The target was a hemerythrin HHE cation binding domain-containing protein.

Target sequence: MTASTLEMALAFEHIRIRELADPAQQPGAARPDRRHQTDWFYAIAAQHLAAAEDVLLPHVRRLPGGPELVARYVGNAKELERSLRFLKARQYGDSRVQHLQPGRVWQEIGRLLAEHEDLEAEYSRMIGEELGSDDVSALTEKLLSAEEVAPTRAHPYSPHTGTAGRLAHRMWRLADTAWDSAEGRVVPTKYHVHPKRDSALSHYLRGTPMPDEVPDEMPDRPSWE

Starting nanobody, numbered sequentially along the chain: EVQLVESGGGVVQPGGSLRLSCAASGFTFSSYNMYWYRQAAGIERELIASIPKRDITLYVDSVKGRFTISRDNSENTMYLQMNSLRAEDTGLYYCAAAIFVSFRILFGEDIDYWGQGTLVTVSS

Co-folded model of the target and the binder:
């Protein structure tokens, strides 16, 4: 069987998270404000963890050795979330953490992300083996949708799994949105470097008709049909 | 103005090889993640290979081991070496560029720039 849509989606998400963690990889001649970049990373990492917990962990639990794998994943996620909170607290002037070297906090985050990626690679492969390709594709789309509405802050001490976890994530999304607005925080899902022709290229994937001006760029039907 | 221009497409027999090029201009090439997509007739455009600006290359299983993506930042050019070509590789090949990576890349979304495509035909 080909590599699953889920495995590819998680690989891209991990690349995205790592690129946001390293300021030297940001585009342009001038770096954006360091606070804005850290806020982007924090929000994307927090949203990914919450979405994976809501959407993927129910399937992981049903795998052979599933409860132990879920416990490892959540344990690592809580450690990562605590590190994200330290990073955020340092940015907003918490004097108790100002003497911690940022490099040490980022080094710890990097290590926890590597473990996170290994755990997700393991269970996404297992999910792909258990589900048919249509079901894996549907799960992947559900994950994408869940990330867009997931909490934008780390909440390591609230429930992470089950119905309680899903309810907590919904409550935290509302609270985080209000807090982000009060702080003037720029969340990456609302910010793009370049305008995108969203309506033209995404219509096919959503089941809407392509715009007429797009067909001029499409080739004639090849003879191999 | 930004341009992505694919070249190197053509007709080849099964088992043959082709090398596609994507010449980029109008943006800082080294700051962008680059992708190859393929579209066969009557089928959705599909991602086949990815070369991020800093991370490892990624391939869909249908081309893994047969195709190699590479980039030359000094020449602002991305390449796709296609070996052991099969009839199912026939289609229009697009290069694409995006400054951020997301899930939506799998569906051809969140792409900042597209090329016009180059046709590859694998026939006996």
């Amino acid at each position: 069987m080909t590599a699953s849509t889920l495995e590819m989606a998680l690989a891209f998400e991990h690349i995205r998270i790592r690129e946001l963690a390293d300021p030297a990889q940001q585009p342009g001649a001038a770096r954006p404000d360091r606070r804005h970049q850290t806020d982007w990373f924090y929000a994307i990492a927090a949203q990914h963890l919450a979405a994976a917990e809501d959407v993927l962990l129910p399937h992981v639990r049903r795998l052979p050795g599933g409860p132990e794998l879920v416990a490892r994943y959540v344990g690592n996620a809580k450690e990562l979330e605590r590190s994200l909170r330290f990073l955020k607290a340092r940015q907003y002037g918490d004097s108790r953490v100002q003497h911690l070297q940022p490099g040490r906090v980022w080094q710890e985050i990097g290590r926890l992300l590597a473990e996170h990626e290994d755990l997700e690679a393991e269970y996404s492969r297992m999910i792909g083996e258990e589900l048919g390709s249509d079901d894996v594709s549907a799960l992947t789309e559900k994950l994408l949708s869940a990330e867009e509405v997931a909490p934008t802050r780390a909440h390591p001490y609230s429930p992470h799994t089950g119905t309680a976890g899903r309810l907590a994530h919904r409550m935290w999304r509302l609270a985080d949105t209000a807090w982000d607005s009060a702080e003037g925080r720029v969340v990456p899902t609302k910010y793009h470097v370049h305008p995108k022709r969203d309506s033209a290229l995404s219509h096919y994937l959503r089941g809407t008709p392509m715009p007429d001006e797009v067909p001029d760029e499409m080739p004639d039907r090849p003879s191999w049909e | 103005e930004v341009q992505l221009v694919e070249s190197g497409g053509g007709v080849v027999q099964p088992g043959g090889s082709l090398r596609l090029s994507c010449a980029a201009s109008g943006f800082t090439f080294s700051s962008y993640n680059m992708y190859w997509y393929r579209q066969a007739a009557g089928i959705e455009r599909e991602l086949i290979a990815s070369i991020p600006k800093r991370d490892i290359t990624l391939y869909v299983d249908s081309v893994k081991g047969r195709f190699t993506i590479s980039r030359d930042n000094s020449e602002n050019t991305m390449y796709l070496q296609m070996n052991s070509l099969r009839a199912e590789d026939t289609g229009l090949y697009y290069c694409a560029a995006a400054i951020f990576v997301s899930f939506r890349i799998l569906f051809g979304e969140d792409i900042d720039y597209w090329g016009q495509g180059t046709l590859v035909t694998v026939s006996s």

Every structure and effect reported here was computed rather than measured.

The first design combined L58→F and V101→I, and its predicted binding was far weaker than that of the starting parent sequence. Binder L58 in CDR2 had rested against target A11 and F12, and V101 in CDR3 also met F12. The variant could not be placed reliably; crowding around F12 was possible, but neither mutation was tested alone.

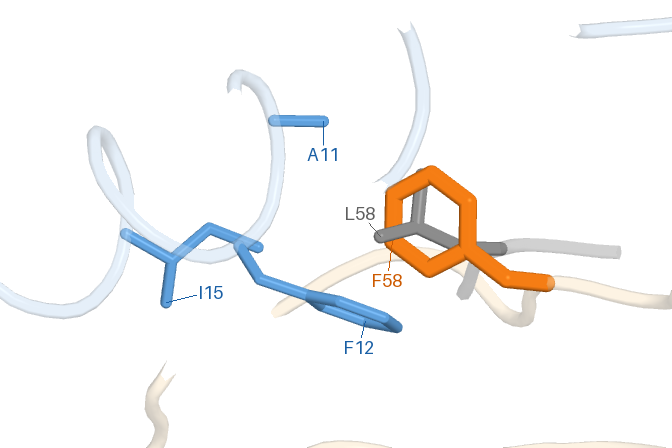
L58→F beside target A11, F12 and I15, with the old side chain gray, the new one orange and target residues blue. The close-ups each come from a single predicted structure, whose polar contacts are dashed; some don't hold up in repeat predictions, and the text doesn't count them.

The S50→R design was predicted to underperform the parent sequence by a wide margin. The small CDR2 serine had sat against target F12, and no dependable binding mode remained with arginine. A long, charged side chain probably fitted poorly beside that aromatic ring.

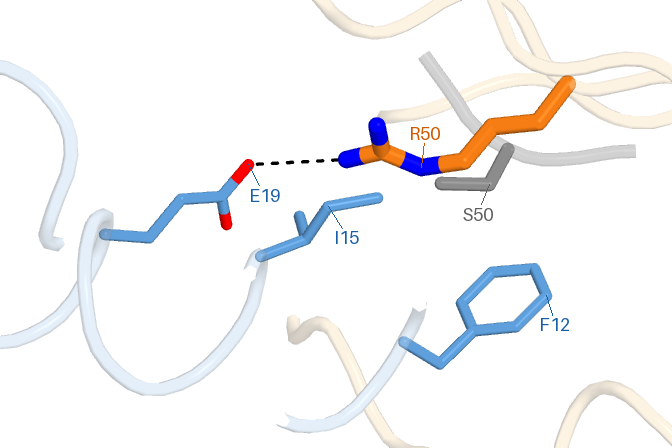
S50→R near target F12, I15 and E19.

With R54→K and D110→L, the binder was expected to grip the target far worse. Binder R54 had lain against target Q25, while D110 only grazed target H192. One mutation kept a positive charge and the other removed a negative one, but the uncertain structure did not show which mattered.

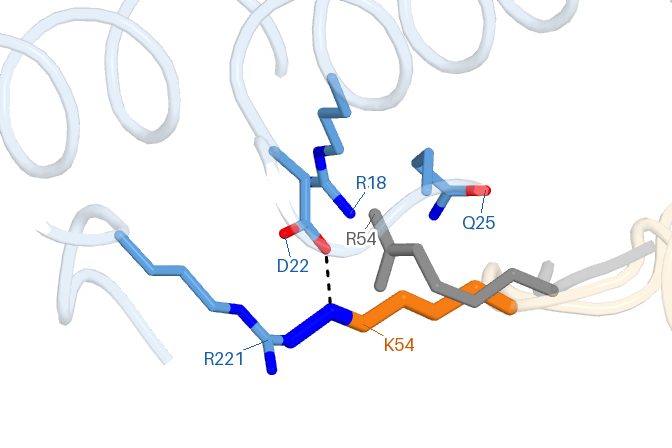
R54→K with target R18, D22, Q25 and R221.

When K53→N and E109→Y were introduced, the modelled complex was weaker. Binder K53 had only brushed target E19 and Q25, and E109 had no consistent partner. These sparse contacts did not explain the decline or the loss of a defined orientation.

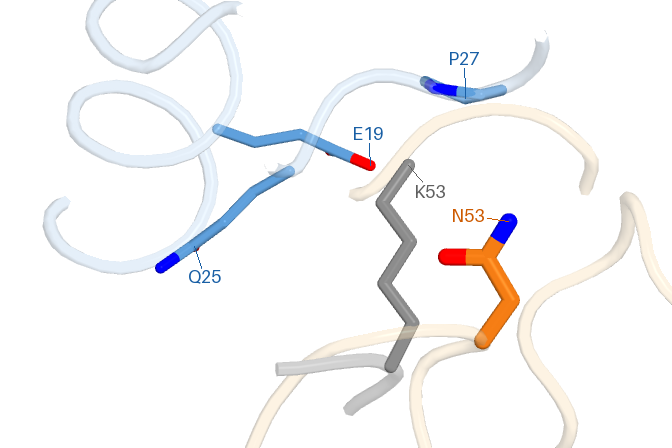
K53→N near target E19, Q25 and P27.

For Y59→W with D112→T, the predicted binding outlook was strongly negative. Binder Y59 had made marginal contact with target M8, as had D112 with target H194. The variant had no reliable placement, and such light contacts offered no clear cause.

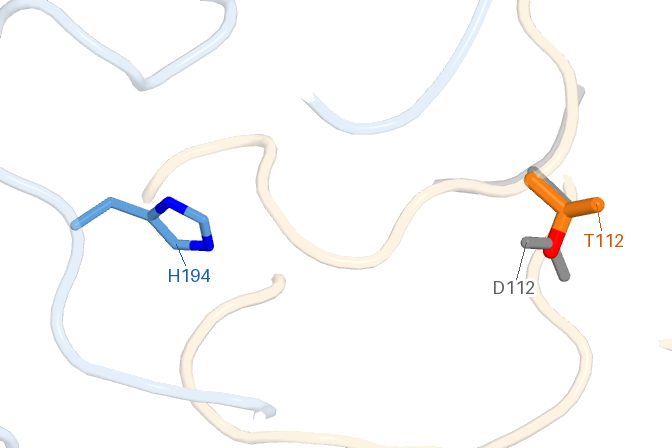
D112→T beside target H194.

Together, K53→T and F107→L amounted to a large predicted setback, leaving the starting sequence as the parent. Binder K53 had skimmed target E19 and Q25, and F107 had leaned on target L144. Leucine may have covered that hydrophobic residue less well, but the complex was uncertain and the two effects could not be separated.

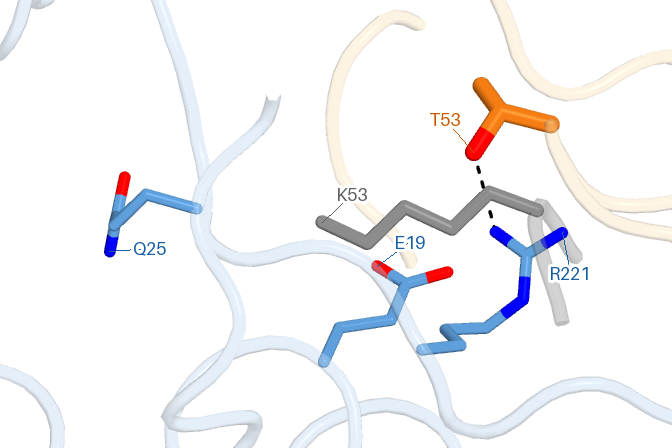
K53→T near target E19, Q25 and R221.

The next design paired P52→F with F107→Y, and its predicted binding was far stronger than that of the parent sequence. Binder P52 had scarcely reached target I15, whereas F52 packed against both F12 and I15, plausibly covering this hydrophobic helix face better. Binder residue 107 exchanged packing on target L144 for light contact with T5, T140 and E141. The binder shifted, and its R54 gained a salt bridge to target D22, while its S50 and D55 lost their packing. Both mutations were carried forward, their separate contributions unknown.

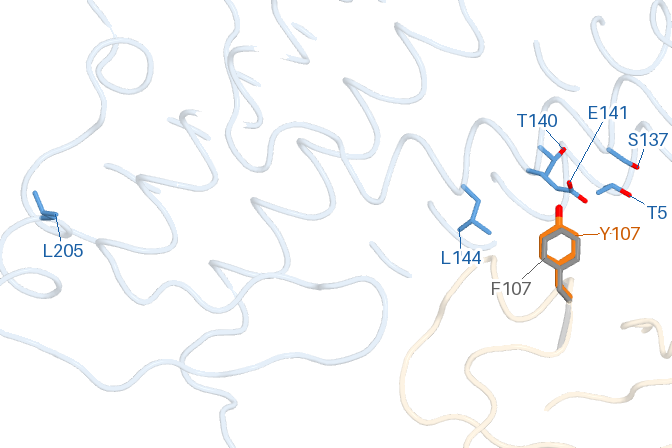
F107→Y among target T5, T140, E141 and L144.

The F100→D design paralleled the new parent sequence in predicted binding and was not kept. Binder F100 had rested on target P27; aspartate lay against target K190 instead, and binder R104 lost its packing on target L144. Proximity to a positive lysine may have offset the lost nonpolar contact.

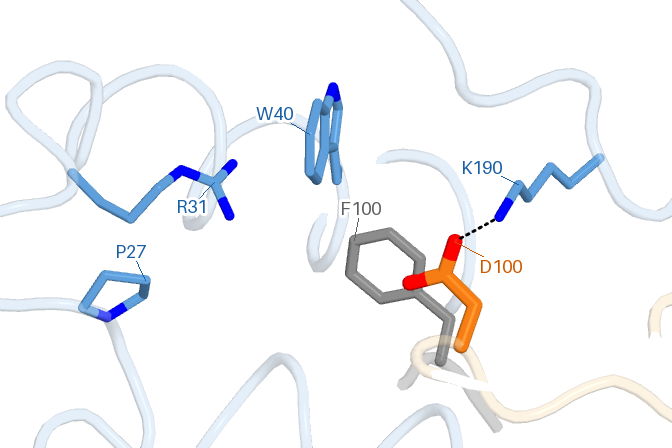
F100→D with target P27, R31, W40 and K190.

With F103→Y, the binder was expected to hold the target about as well as before. Both rings packed against target A9, E13 and L144, and tyrosine added a hydrogen bond to the L144 backbone. That bond perhaps only repaid the cost of removing water from the hydroxyl, and the parent sequence kept F103.

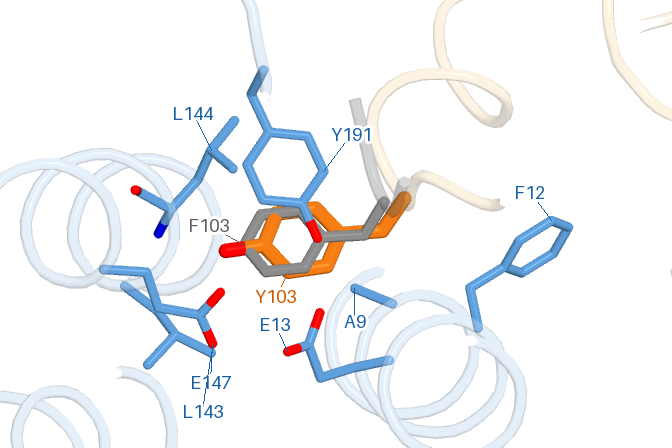
F103→Y among target A9, F12, E13 and L144.

When Y59→S was introduced, the complex was essentially no different in predicted strength. Serine, like tyrosine, only grazed target M8, suggesting that the ring contributed little there. The mutation was not retained.

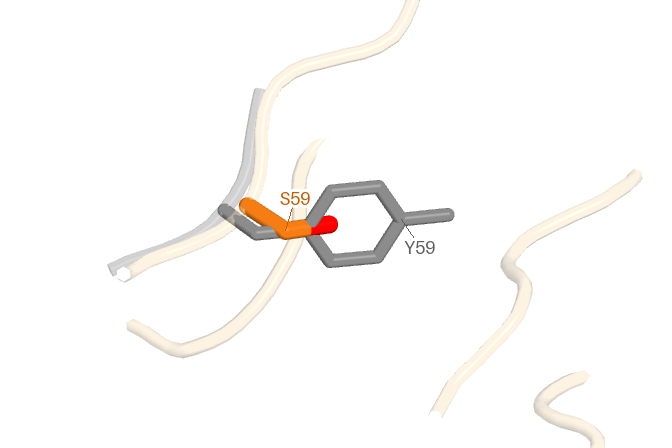
Y59→S, with no target residue close enough to be drawn.

The computed binding outlook for V101→D was strongly negative. Binder V101 had nestled against target F12, I15 and R16, and the variant had no trustworthy placement. Burying a carboxylate against this largely nonpolar patch was probably costly, despite the nearby arginine.

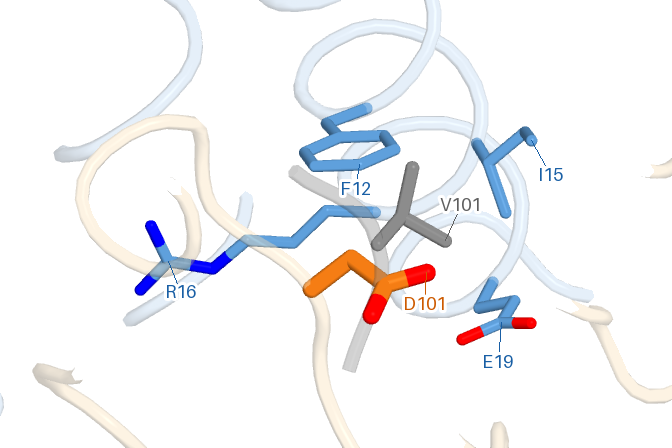
V101→D beside target F12, I15, R16 and E19.

The combination of F100→W and L106→F was a predicted improvement and became the parent sequence. The larger ring of binder W100 kept the contact with target P27 and also reached W40 and P188. Binder L106 had packed against target M8, A9 and F12, whereas F106 merely brushed T5; meanwhile, binder F103 gained contact with target T5, M8 and F12. Either the broader tryptophan surface or this CDR3 repacking could have supplied the gain.

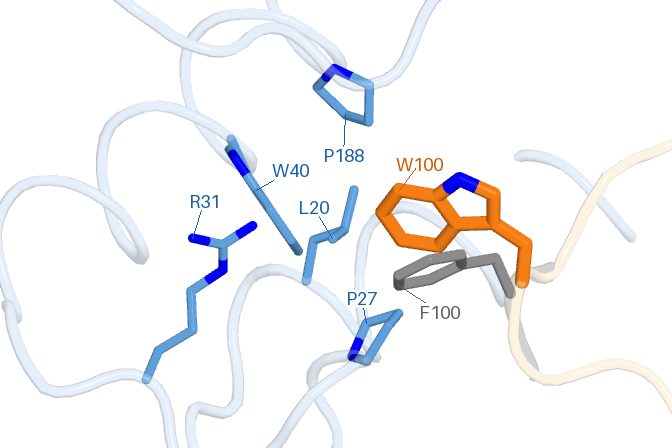
F100→W among target L20, P27, W40 and P188.

Another design carried F103→H and Y107→H, and its predicted binding was far weaker than that of the parent sequence. Binder F103 had spanned target T5, M8, A9, F12, T140 and L144, while Y107 had packed against and hydrogen-bonded to target E141. Smaller, polar histidines may have suited this surface poorly, although no reliable complex emerged and neither mutation was isolated.

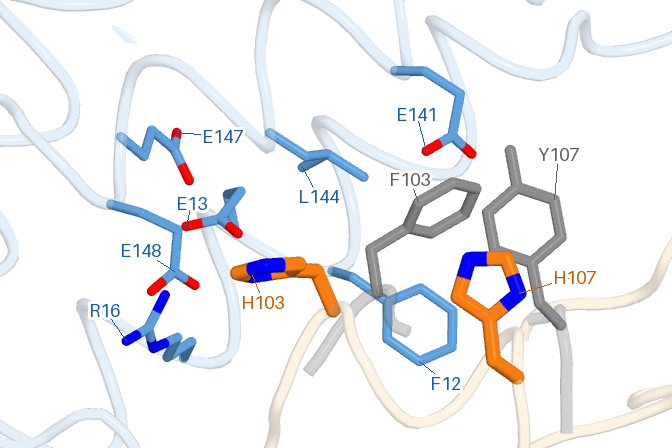
F103→H and Y107→H near target F12, E13, E141 and L144.

The W100→K design underperformed the parent sequence in predicted binding. Lysine found no steady partner where tryptophan had met target P27, W40 and P188. Binder K53 also lost a hydrogen bond to the backbone of target Q25, and binder R54 and I99 lost their packing on Q25 and P27, respectively. The indole ring therefore seemed to help seat neighbouring residues as well.

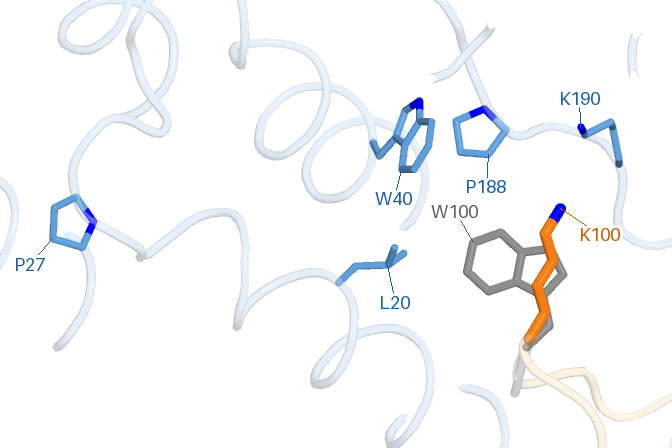
W100→K with target P27, W40, P188 and K190.

With F103→P, the binder was predicted to grip the target better, and the mutation was kept. Proline retained contact with target A9 and L144, gave up T5, M8, F12 and T140, and added R16. The binder shifted so that its F106 settled against target T5 and M8, although its L58 lost target A11 and its Y107 lost target E141. The compact, rigid proline may have shaped CDR3 favorably while leaving room for F106.

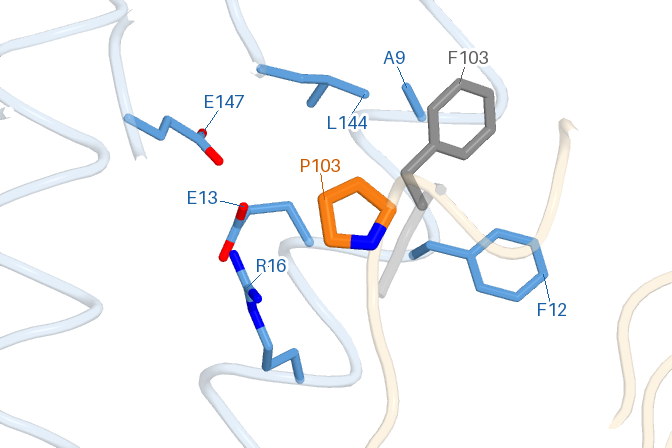
F103→P near target A9, F12, R16 and L144, with the old binder laid onto the new pose.

The best design overall contained P52→F, F100→W, F103→P, L106→F and F107→Y. Its interface was modelled with confidence, and its predicted binding was far stronger than that of the starting nanobody.

Final sequence: EVQLVESGGGVVQPGGSLRLSCAASGFTFSSYNMYWYRQAAGIERELIASIFKRDITLYVDSVKGRFTISRDNSENTMYLQMNSLRAEDTGLYYCAAAIWVSPRIFYGEDIDYWGQGTLVTVSS

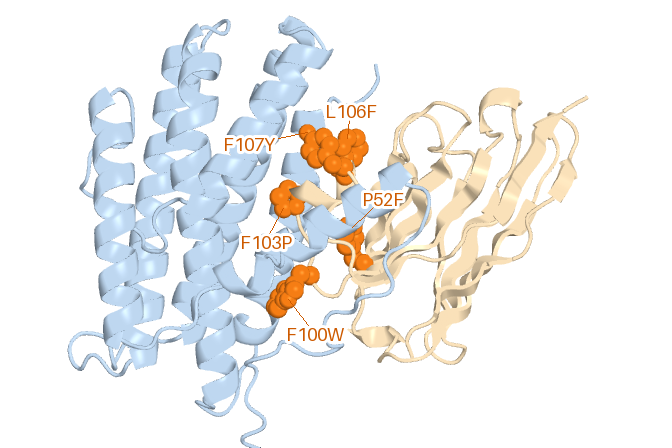
The whole final complex, with the target pale blue, the binder pale orange and side chains that differ from the start as orange spheres.

Overall, the predictions favored hydrophobic cover for target F12 and I15. Binder F52, L58 and V101 met both residues, and Y35, L47 and I105 further enclosed F12. In CDR3, they favored a large aromatic at position 100, finally against target L20 and W40, and proline over phenylalanine at 103. Binder F106 covered target T5 and M8, and binder Y107 covered target T140 and L144, although these, like F52, were introduced only in pairs. Complementary charges completed the interface, with salt bridges from binder K53 to target E19, R54 to target D22, and R104 to target E141 and E148.

The predictions disfavored charge beside target F12, as with arginine at binder position 50 or aspartate at 101, along with lysine in place of W100 and paired histidines at 103 and 107. They favored a close-fitting nonpolar core, with charged side chains reserved for oppositely charged partners around it.